The target is 2-hydroxyisocaproyl-CoA dehydratase activator.

Target sequence: MPLTAGIDIGSTYTKAVIAAEDGTILSKAIQPTGFRLGEAADRVYREALEQAGLEPGDVDYVVATGFGRHQNEISDLKVTDLTAAARGVRMLFPDTRTILDVGGQTMKASKIGPDGKVKSFRLNDKCAAGTGAFLEKTARYMGYSTLEIGPLVETSKDPVPISGVCAVFAESEVINHLSQGAAPADIMHGAIVSLVGRSVQLLKRVGMEPEFTLIGGILRFRRMVEVVKEHLRSPVNVPEGDLVQFVPALGAAVLGQQRLRKLQEEAA

Starting nanobody, numbered sequentially along its chain: EVQLVESGGGLVQAGESLRLSCAASGSISNILAMGWYRQPPGKQREGVAAIRVAGKEWYAESVKGRFAISKANAKNTVYLQMNSLRPEDTAVYYCKVSAAGVVYWGQGTQVTVSS

A model of the two together, with the target as the first chain:
């Protein structure tokens, strides 16, 4: 049974997935990217191999994706993160037409056609308040770690309005609310509402239509998913557990399986 | 029936070289990867080197810089050049070929390195 790996070298986190031909996930690994992209890819791939009890020679094909995809010596093929995400989403949720991917430094909205291909997309760059970094920075100002965001926001009853257009203006609003005695949970909840509002605008620009699938590590917070559902007035697909962070890596691994089948057909 | 036939093993002194070869007999197409594993006395089989269809090579840390894997696609043959051999390299060496979703193993060839 062919084994393939997908390595998603993201700006904040680097992820690896090892998968079998039938889509079975043998392992998932994630580590901070840092500034040495090739080393991050090496570390996360080694961890994924060890987790699965595999050696590098046991993996038949490796596909890299993410913004850092060209900065590794492991992969046989490199694909864009939009392509990898679309493939991973369609494997998990075949009826998906619209994908929202909220990463640490980038938000992406894409529409995929009946054939599973990306038809249009919109990006929000890392300087905007529409990324996971904004939520992490907001939490840090209030003395909370990233892991504390979910539990903290669950105690909120009323989100504080945050209207800043960019991270700098939103930061000033957070500081202002803190100085006026607003509860940290309500501030964090307001930051989520603000991020989701930007997300919906991006989705509108891409020509969104159901079904919707949400990916990216930040969307694992239950309150975040609730706010998205409310804004879309629609059910939404969310990959189970921590899988929300691994969808592009899974998609890359699956594209590796497709590539192997094509190479076998061409050799025949 | 596909069979992998290994050759080139034997007894050598430390510091010497050996070249292993592994040829696929029968009709085999769509090779995805080829490689070498070894089983030292009293230990589990471990990976040594591999080469994927796209040309990417991999080496275990213990053999990096001393061993070199190569292939001859027209002959469905994989080679392992083993230089600067050490007693620790003593093992039965197995050829592995991954093709068409099937993994094939050779019968093994003994490599013994005396000090």
């Amino acid at each position: 049974m062919p084994l393939t790996a997908g390595i998603d070298i993201g700006s904040t986190y680097t992820k690896a997935v090892i998968a079998a031909e039938d889509g079975t996930i043998l392992s998932k690994a994630i580590q901070p990217t840092g500034f040495r992209l090739g080393e991050a890819a090496d570390r996360v791939y080694r961890e994924a191999l060890e987790q699965a009890g595999l050696e590098p020679g046991d993996v038949d094909y490796v596909v890299a994706t993410g913004f850092g995809r060209h900065q590794n010596e492991i992969s046989d093929l490199k694909v864009t993160d939009l392509t990898a995400a679309a493939r991973g989403v369609r494997m998990l949720f075949p009826d998906t037409r619209t994908i929202l991917d909220v990463g640490g430094q980038t938000m992406k909205a894409s529409k995929i056609g009946p054939d599973g291909k990306v038809k249009s997309f919109r990006l929000n760059d890392k300087c905007a308040a529409g990324t996971g970094a904004f939520l992490e920075k907001t939490a840090r100002y209030m003395g909370y770690s990233t892991l504390e965001i979910g539990p903290l926001v669950e105690t909120s009853k009323d989100p504080v309005p945050i209207s800043g257009v960019c991270a700098v203006f939103a930061e000033s609003e957070v500081i202002n609310h803190l100085s006026q005695g607003a509860a940290p949970a309500d501030i964090m909840h307001g930051a989520i509402v603000s991020l989701v509002g930007r997300s919906v605008q991006l989705l509108k620009r891409v020509g969104m239509e159901p079904e919707f699938t949400l990916i990216g590590g930040i969307l694992r917070f239950r309150r975040m998913v609730e706010v998205v559902k409310e804004h879309l007035r629609s059910p939404v697909n969310v990959p189970e557990g921590d899988l929300v962070q691994f969808v592009p890596a899974l998609g890359a691994a699956v594209l590796g399986q497709q590539r192997l089948r094509k190479l076998q057909e061409e050799a025949a | 029936e596909v069979q992998l036939v290994e050759s080139g093993g034997g007894l050598v002194q430390a510091g010497e070289s050996l070249r292993l070869s592994c040829a696929a007999s029968g009709s085999i197409s769509n090779i995805l990867a080829m490689g070498w594993y070894r089983q030292p006395p009293g230990k589990q089989r471990e990976g040594v080197a591999a080469i994927r269809v796209a040309g990417k090579e991999w080496y275990a840390e213990s053999v990096k810089g001393r061993f070199a894997i190569s292939k001859a696609n027209a002959k469905n043959t994989v080679y392992l050049q083993m230089n600067s051999l050490r007693p620790e390299d003593t093992a039965v060496y197995y050829c592995k070929v991954s093709a068409a979703g099937v993994v094939y193993w050779g019968q093994g060839t003994q490599v013994t390195v005396s000090s």

Every structure here is a computed model, and every statement about binding is a prediction drawn from the modeled interface rather than a measurement.

What happens when the nanobody takes R52->S/S98->G? R52, in the CDR2 loop, forms a salt bridge with target D76, hydrogen bonds to the backbone of I74 and lies against D60. S98, in CDR3, hydrogen bonds to target D60. Computed binding goes down sharply, and the model can no longer place the nanobody with confidence. The pair removes a positive charge and two side-chain donors from an acidic surface, which probably explains the loss, though the blame cannot be divided between the swaps.

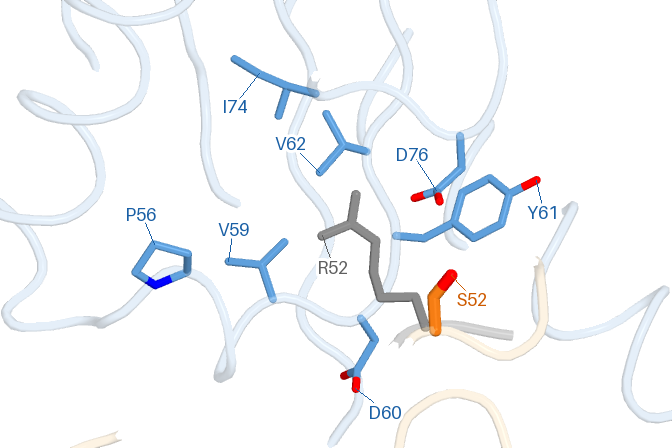
R52->S, laid onto the earlier design's pose near target D60, I74 and D76, with the old side chain in gray, the new one in orange and target residues in blue. Here and below, any dashes link polar atoms that lie close in one sampled model; only those that persist from model to model count as bonds in the text.

How does W58->Y fare? In the starting design, still the current lead, this CDR2 tryptophan rests against P56 in a target helix. The predicted effect is strongly negative. No reliable pose emerges, so there are no new contacts to inspect. Proline rings stack well on aromatic faces, and the broad double ring of tryptophan may cover P56 in a way that tyrosine's single ring cannot.

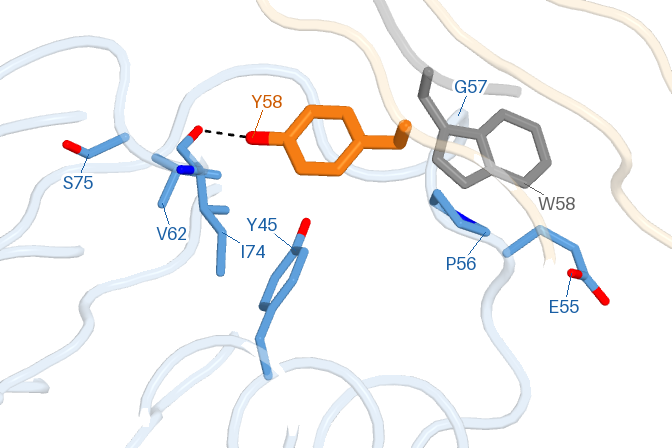
W58->Y, shown with target E55, P56, G57 and I74.

What about R52->K? The arginine lies between target D60 and D76, pairing with the latter while bonding to the I74 backbone. Predicted affinity decreases, and the docking becomes uncertain. Lysine keeps the charge, so charge alone seems insufficient. Arginine's flat guanidinium group can donate hydrogen bonds in several directions, and the shorter lysine probably struggles to serve D76 and I74 together.

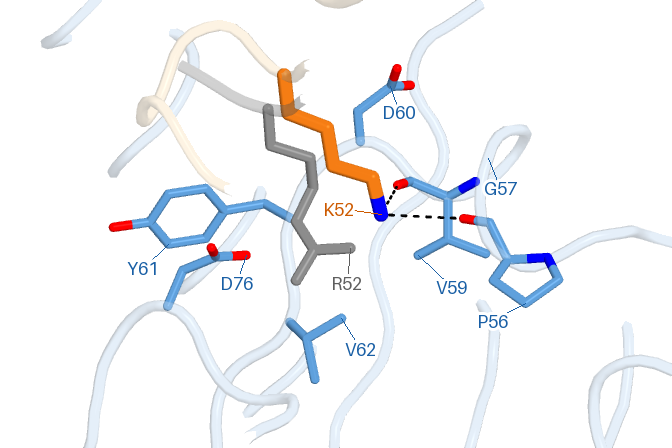
R52->K, shown with target D60, Y61 and D76.

And if the swap is R52->H? The same contacts with target D60, I74 and D76 are in play. This is expected to hurt a great deal, and again the model settles on no dependable arrangement. Histidine is much shorter than arginine and mostly uncharged at neutral pH. Giving up both reach and charge could explain why it fares worse than lysine.

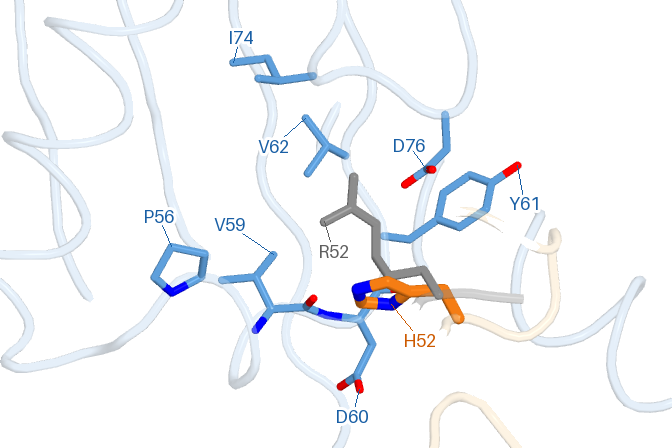
R52->H, shown with target D60, I74 and D76.

What does A54->Y do? The small methyl group of this CDR2 alanine sits against target D76. Predicted affinity is far lower with tyrosine, and the complex cannot be modeled with confidence. A plausible reading is that there is too little room here for an aromatic ring, which could also crowd the neighboring salt bridge from nanobody R52.

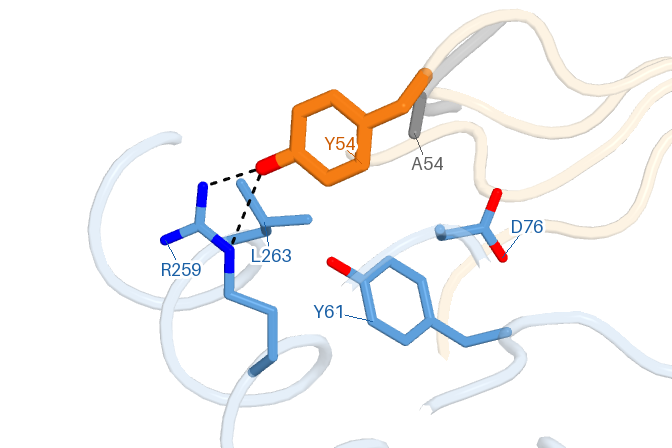
A54->Y, shown with target Y61, D76, R259 and L263.

Next door in CDR2, what comes of V53->A? The valine leans on Y61, part of a target strand. Computed binding goes down. With no trustworthy pose to examine, the reason is a guess, but trimming two methyl groups probably leaves too little nonpolar surface to meet Y61 and the leucines nearby. The starting design remains the current lead.

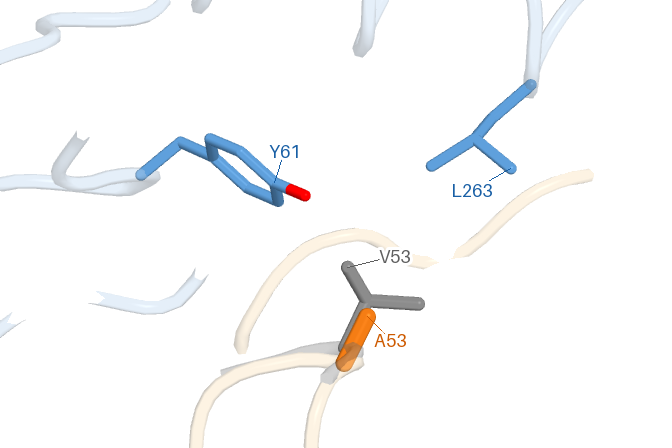
V53->A, shown with target Y61 and L263.

How does the interface respond to S98->R? The CDR3 serine offers a single hydrogen bond, to target D60. Predicted affinity increases greatly, and this variant becomes the current lead. R98 forms a salt bridge with D60, lies along target D58 and hydrogen bonds to the backbones of M1 and D58. A long, positive side chain seems well matched to this cluster of carboxylates and backbone oxygens. The gain comes even though nanobody Y37, G101 and L32 lose contacts with target D58, M1 and Q264, respectively.

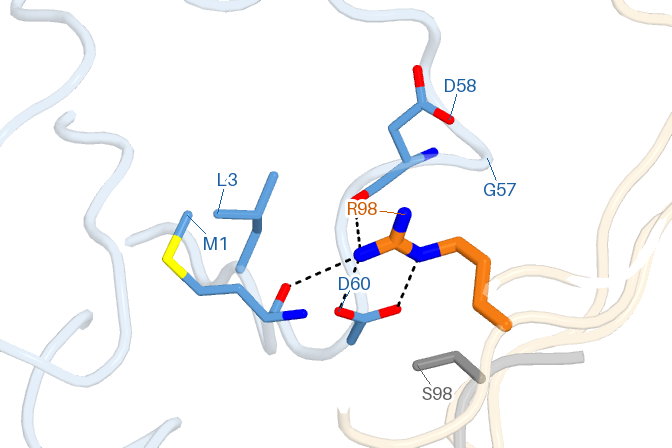
S98->R, shown with target M1, D58 and D60.

With R98 in place, what follows from V53->I/A54->S? In the current lead, V53 only grazes target L260 and L263, while A54 sits against D76. The predicted effect is positive, and both swaps are carried forward. I53 reaches L263 and Q264 on a target helix, and S54 adds a hydrogen bond to D76 and a contact with Y61. Elsewhere, nanobody L32 regains Q264 as N30 stops packing against it, and K56 loses its salt bridge to target E73. Fuller nonpolar packing and a small donor beside the aspartate are both plausible contributors, but neither swap is tested alone.

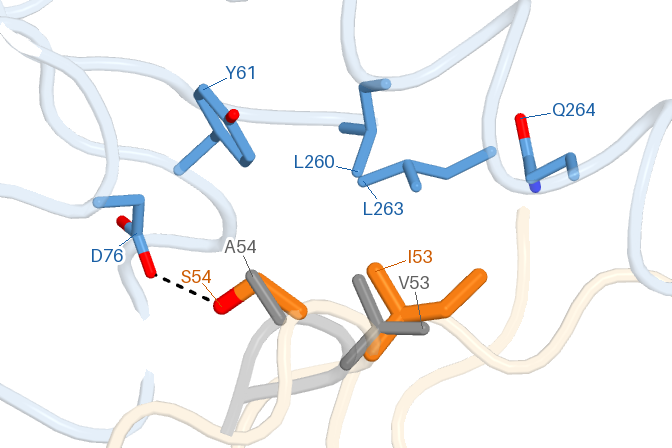
V53->I/A54->S, shown with target Y61, D76, L263 and Q264.

What does R98->S do in this setting? The arginine ties together target M1, D58 and D60. Computed binding goes down steeply. Serine keeps only a hydrogen bond to D60, and small rearrangements around nanobody N30, I53 and K56 do not make up the difference. This mirrors the earlier step at this position and suggests that the salt bridge and backbone bonds matter just as much with the altered CDR2. R98 stays.

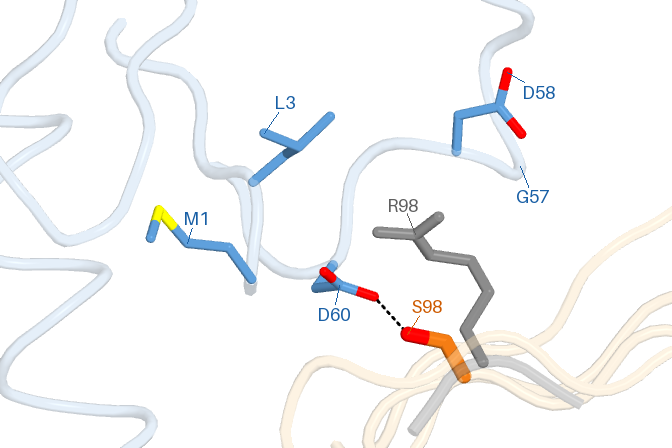
R98->S, shown with target M1, D58 and D60.

Where does R98->K leave the design? Once more, the outgoing arginine pairs with target D60, bonds to the M1 and D58 backbones and packs along D58. Predicted affinity is lower, though the drop is smaller than with serine. Lysine retains the salt bridge and both backbone bonds, and its packing shifts from D58 to D60. Such similar contacts do not fully explain the result, although arginine's broader head may fit these partners better. The current lead is unchanged.

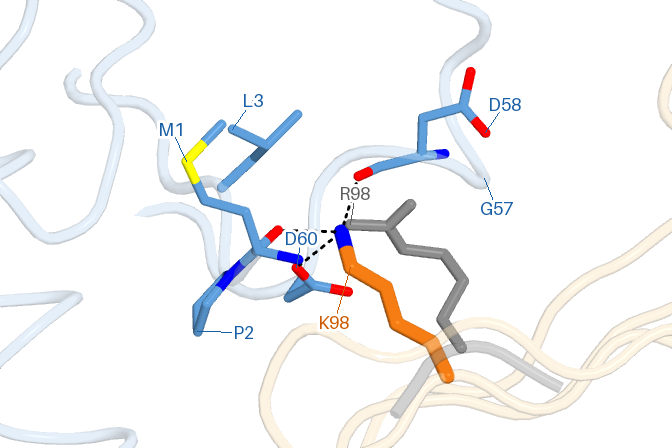
R98->K, shown with target M1, D58 and D60.

Turning to CDR1, what is the effect of A33->T? The alanine makes only glancing contact with target G57 and D60. The swap is expected to help, and it joins the current lead. T33 hydrogen bonds to D60, and nanobody N30 settles against target Q264 again. The likely benefit is that a compact hydroxyl side chain gives the D60 carboxylate another partner, where alanine has no donor to offer.

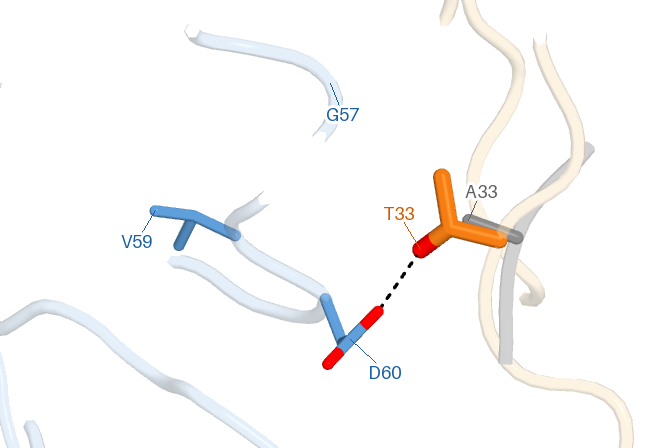
A33->T, shown with target G57, V59 and D60.

How do the two swaps N30->H/R52->N play out together? N30, in CDR1, touches target Q264, and R52 still engages D60, D76 and the I74 backbone. Predicted affinity decreases sharply, so neither is kept. H30 maintains the contact with Q264, but N52 manages only a hydrogen bond to D76. Nanobody K56 also slips away from target I74, amid shifts around I53, R98 and G101. Given the earlier steps at position 52, losing the arginine is the likelier cause, though a share for H30 cannot be excluded.

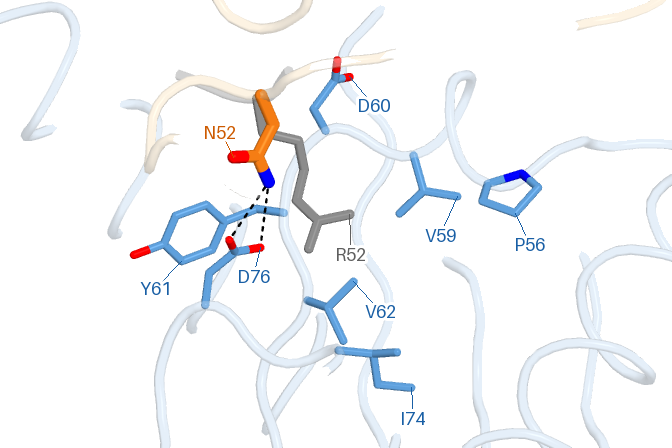
R52->N, shown with target D60, I74 and D76.

What results from T33->S/R98->K? Both outgoing residues engage target D60, T33 through a hydrogen bond and R98 through a salt bridge, and R98 also holds M1 and D58. The predicted effect is negative, and the current lead stands. S33 preserves its hydrogen bond. K98 keeps D60 and the M1 backbone but lets go of D58, while nanobody G101 gains a backbone bond to M1. Lysine alone has already lowered computed binding, so it could account for this outcome, leaving the effect of serine unresolved.

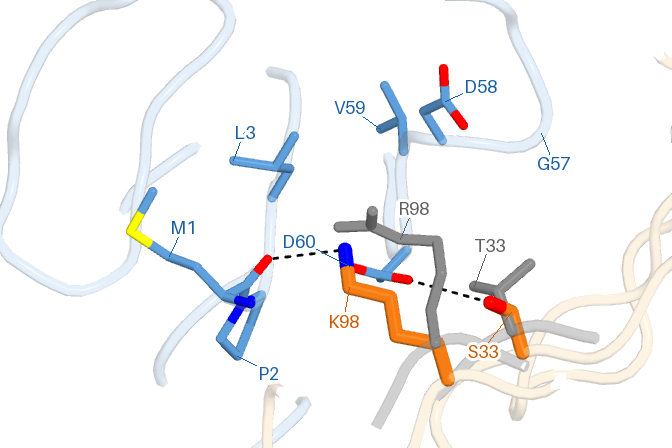
T33->S/R98->K, shown with target M1, D58 and D60.

What does N30->D bring? The asparagine rests against target Q264. Computed binding is essentially unchanged, and the swap is not adopted. D30 only brushes Q264, which suggests that this contact contributes little and that a negative charge is tolerated at this spot.

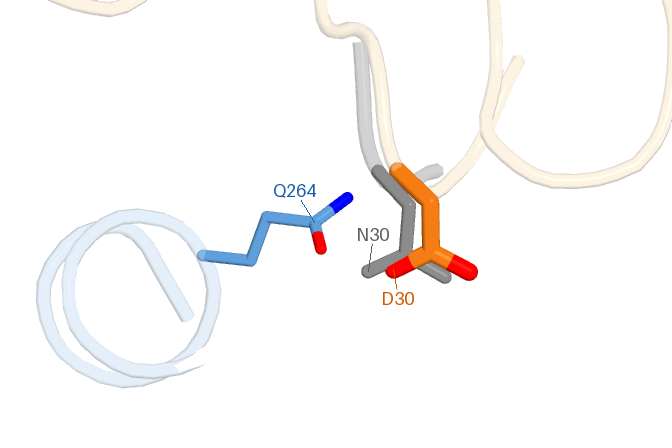
N30->D, shown with target Q264.

The best design overall carries A33->T/V53->I/A54->S/S98->R. Its predicted affinity is far higher than that of the starting nanobody, and its interface is modeled with confidence.

Final sequence: EVQLVESGGGLVQAGESLRLSCAASGSISNILTMGWYRQPPGKQREGVAAIRISGKEWYAESVKGRFAISKANAKNTVYLQMNSLRPEDTAVYYCKVRAAGVVYWGQGTQVTVSS

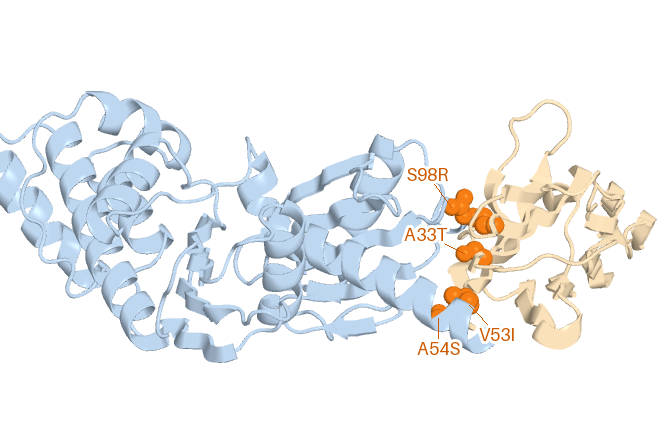
The whole final complex, with the target in pale blue, the nanobody in pale orange and the side chains that differ from the start as orange spheres.

So what does this target want from a binder? The predictions favor positive charges and hydrogen-bond donors facing target D58, D60 and D76. Two nanobody arginines appear to carry the interface: R52, spanning D76 and the I74 backbone, and R98, linking D60 to the M1 and D58 backbones. Around them the models favor small hydroxyl side chains, T33 for D60 and S54 for D76, plus a branched nonpolar I53 against target L263, although I53 and S54 are supported only as a pair. Tryptophan is preferred at nanobody position 58, over target P56. Nanobody Y37 and K96 also meet D58 in the final model but are never varied, and position 30 looks forgiving. The predictions argue against replacing either arginine, even with lysine, and against shrinking position 53 to alanine, putting a bulky ring at 54 or trading W58 for tyrosine.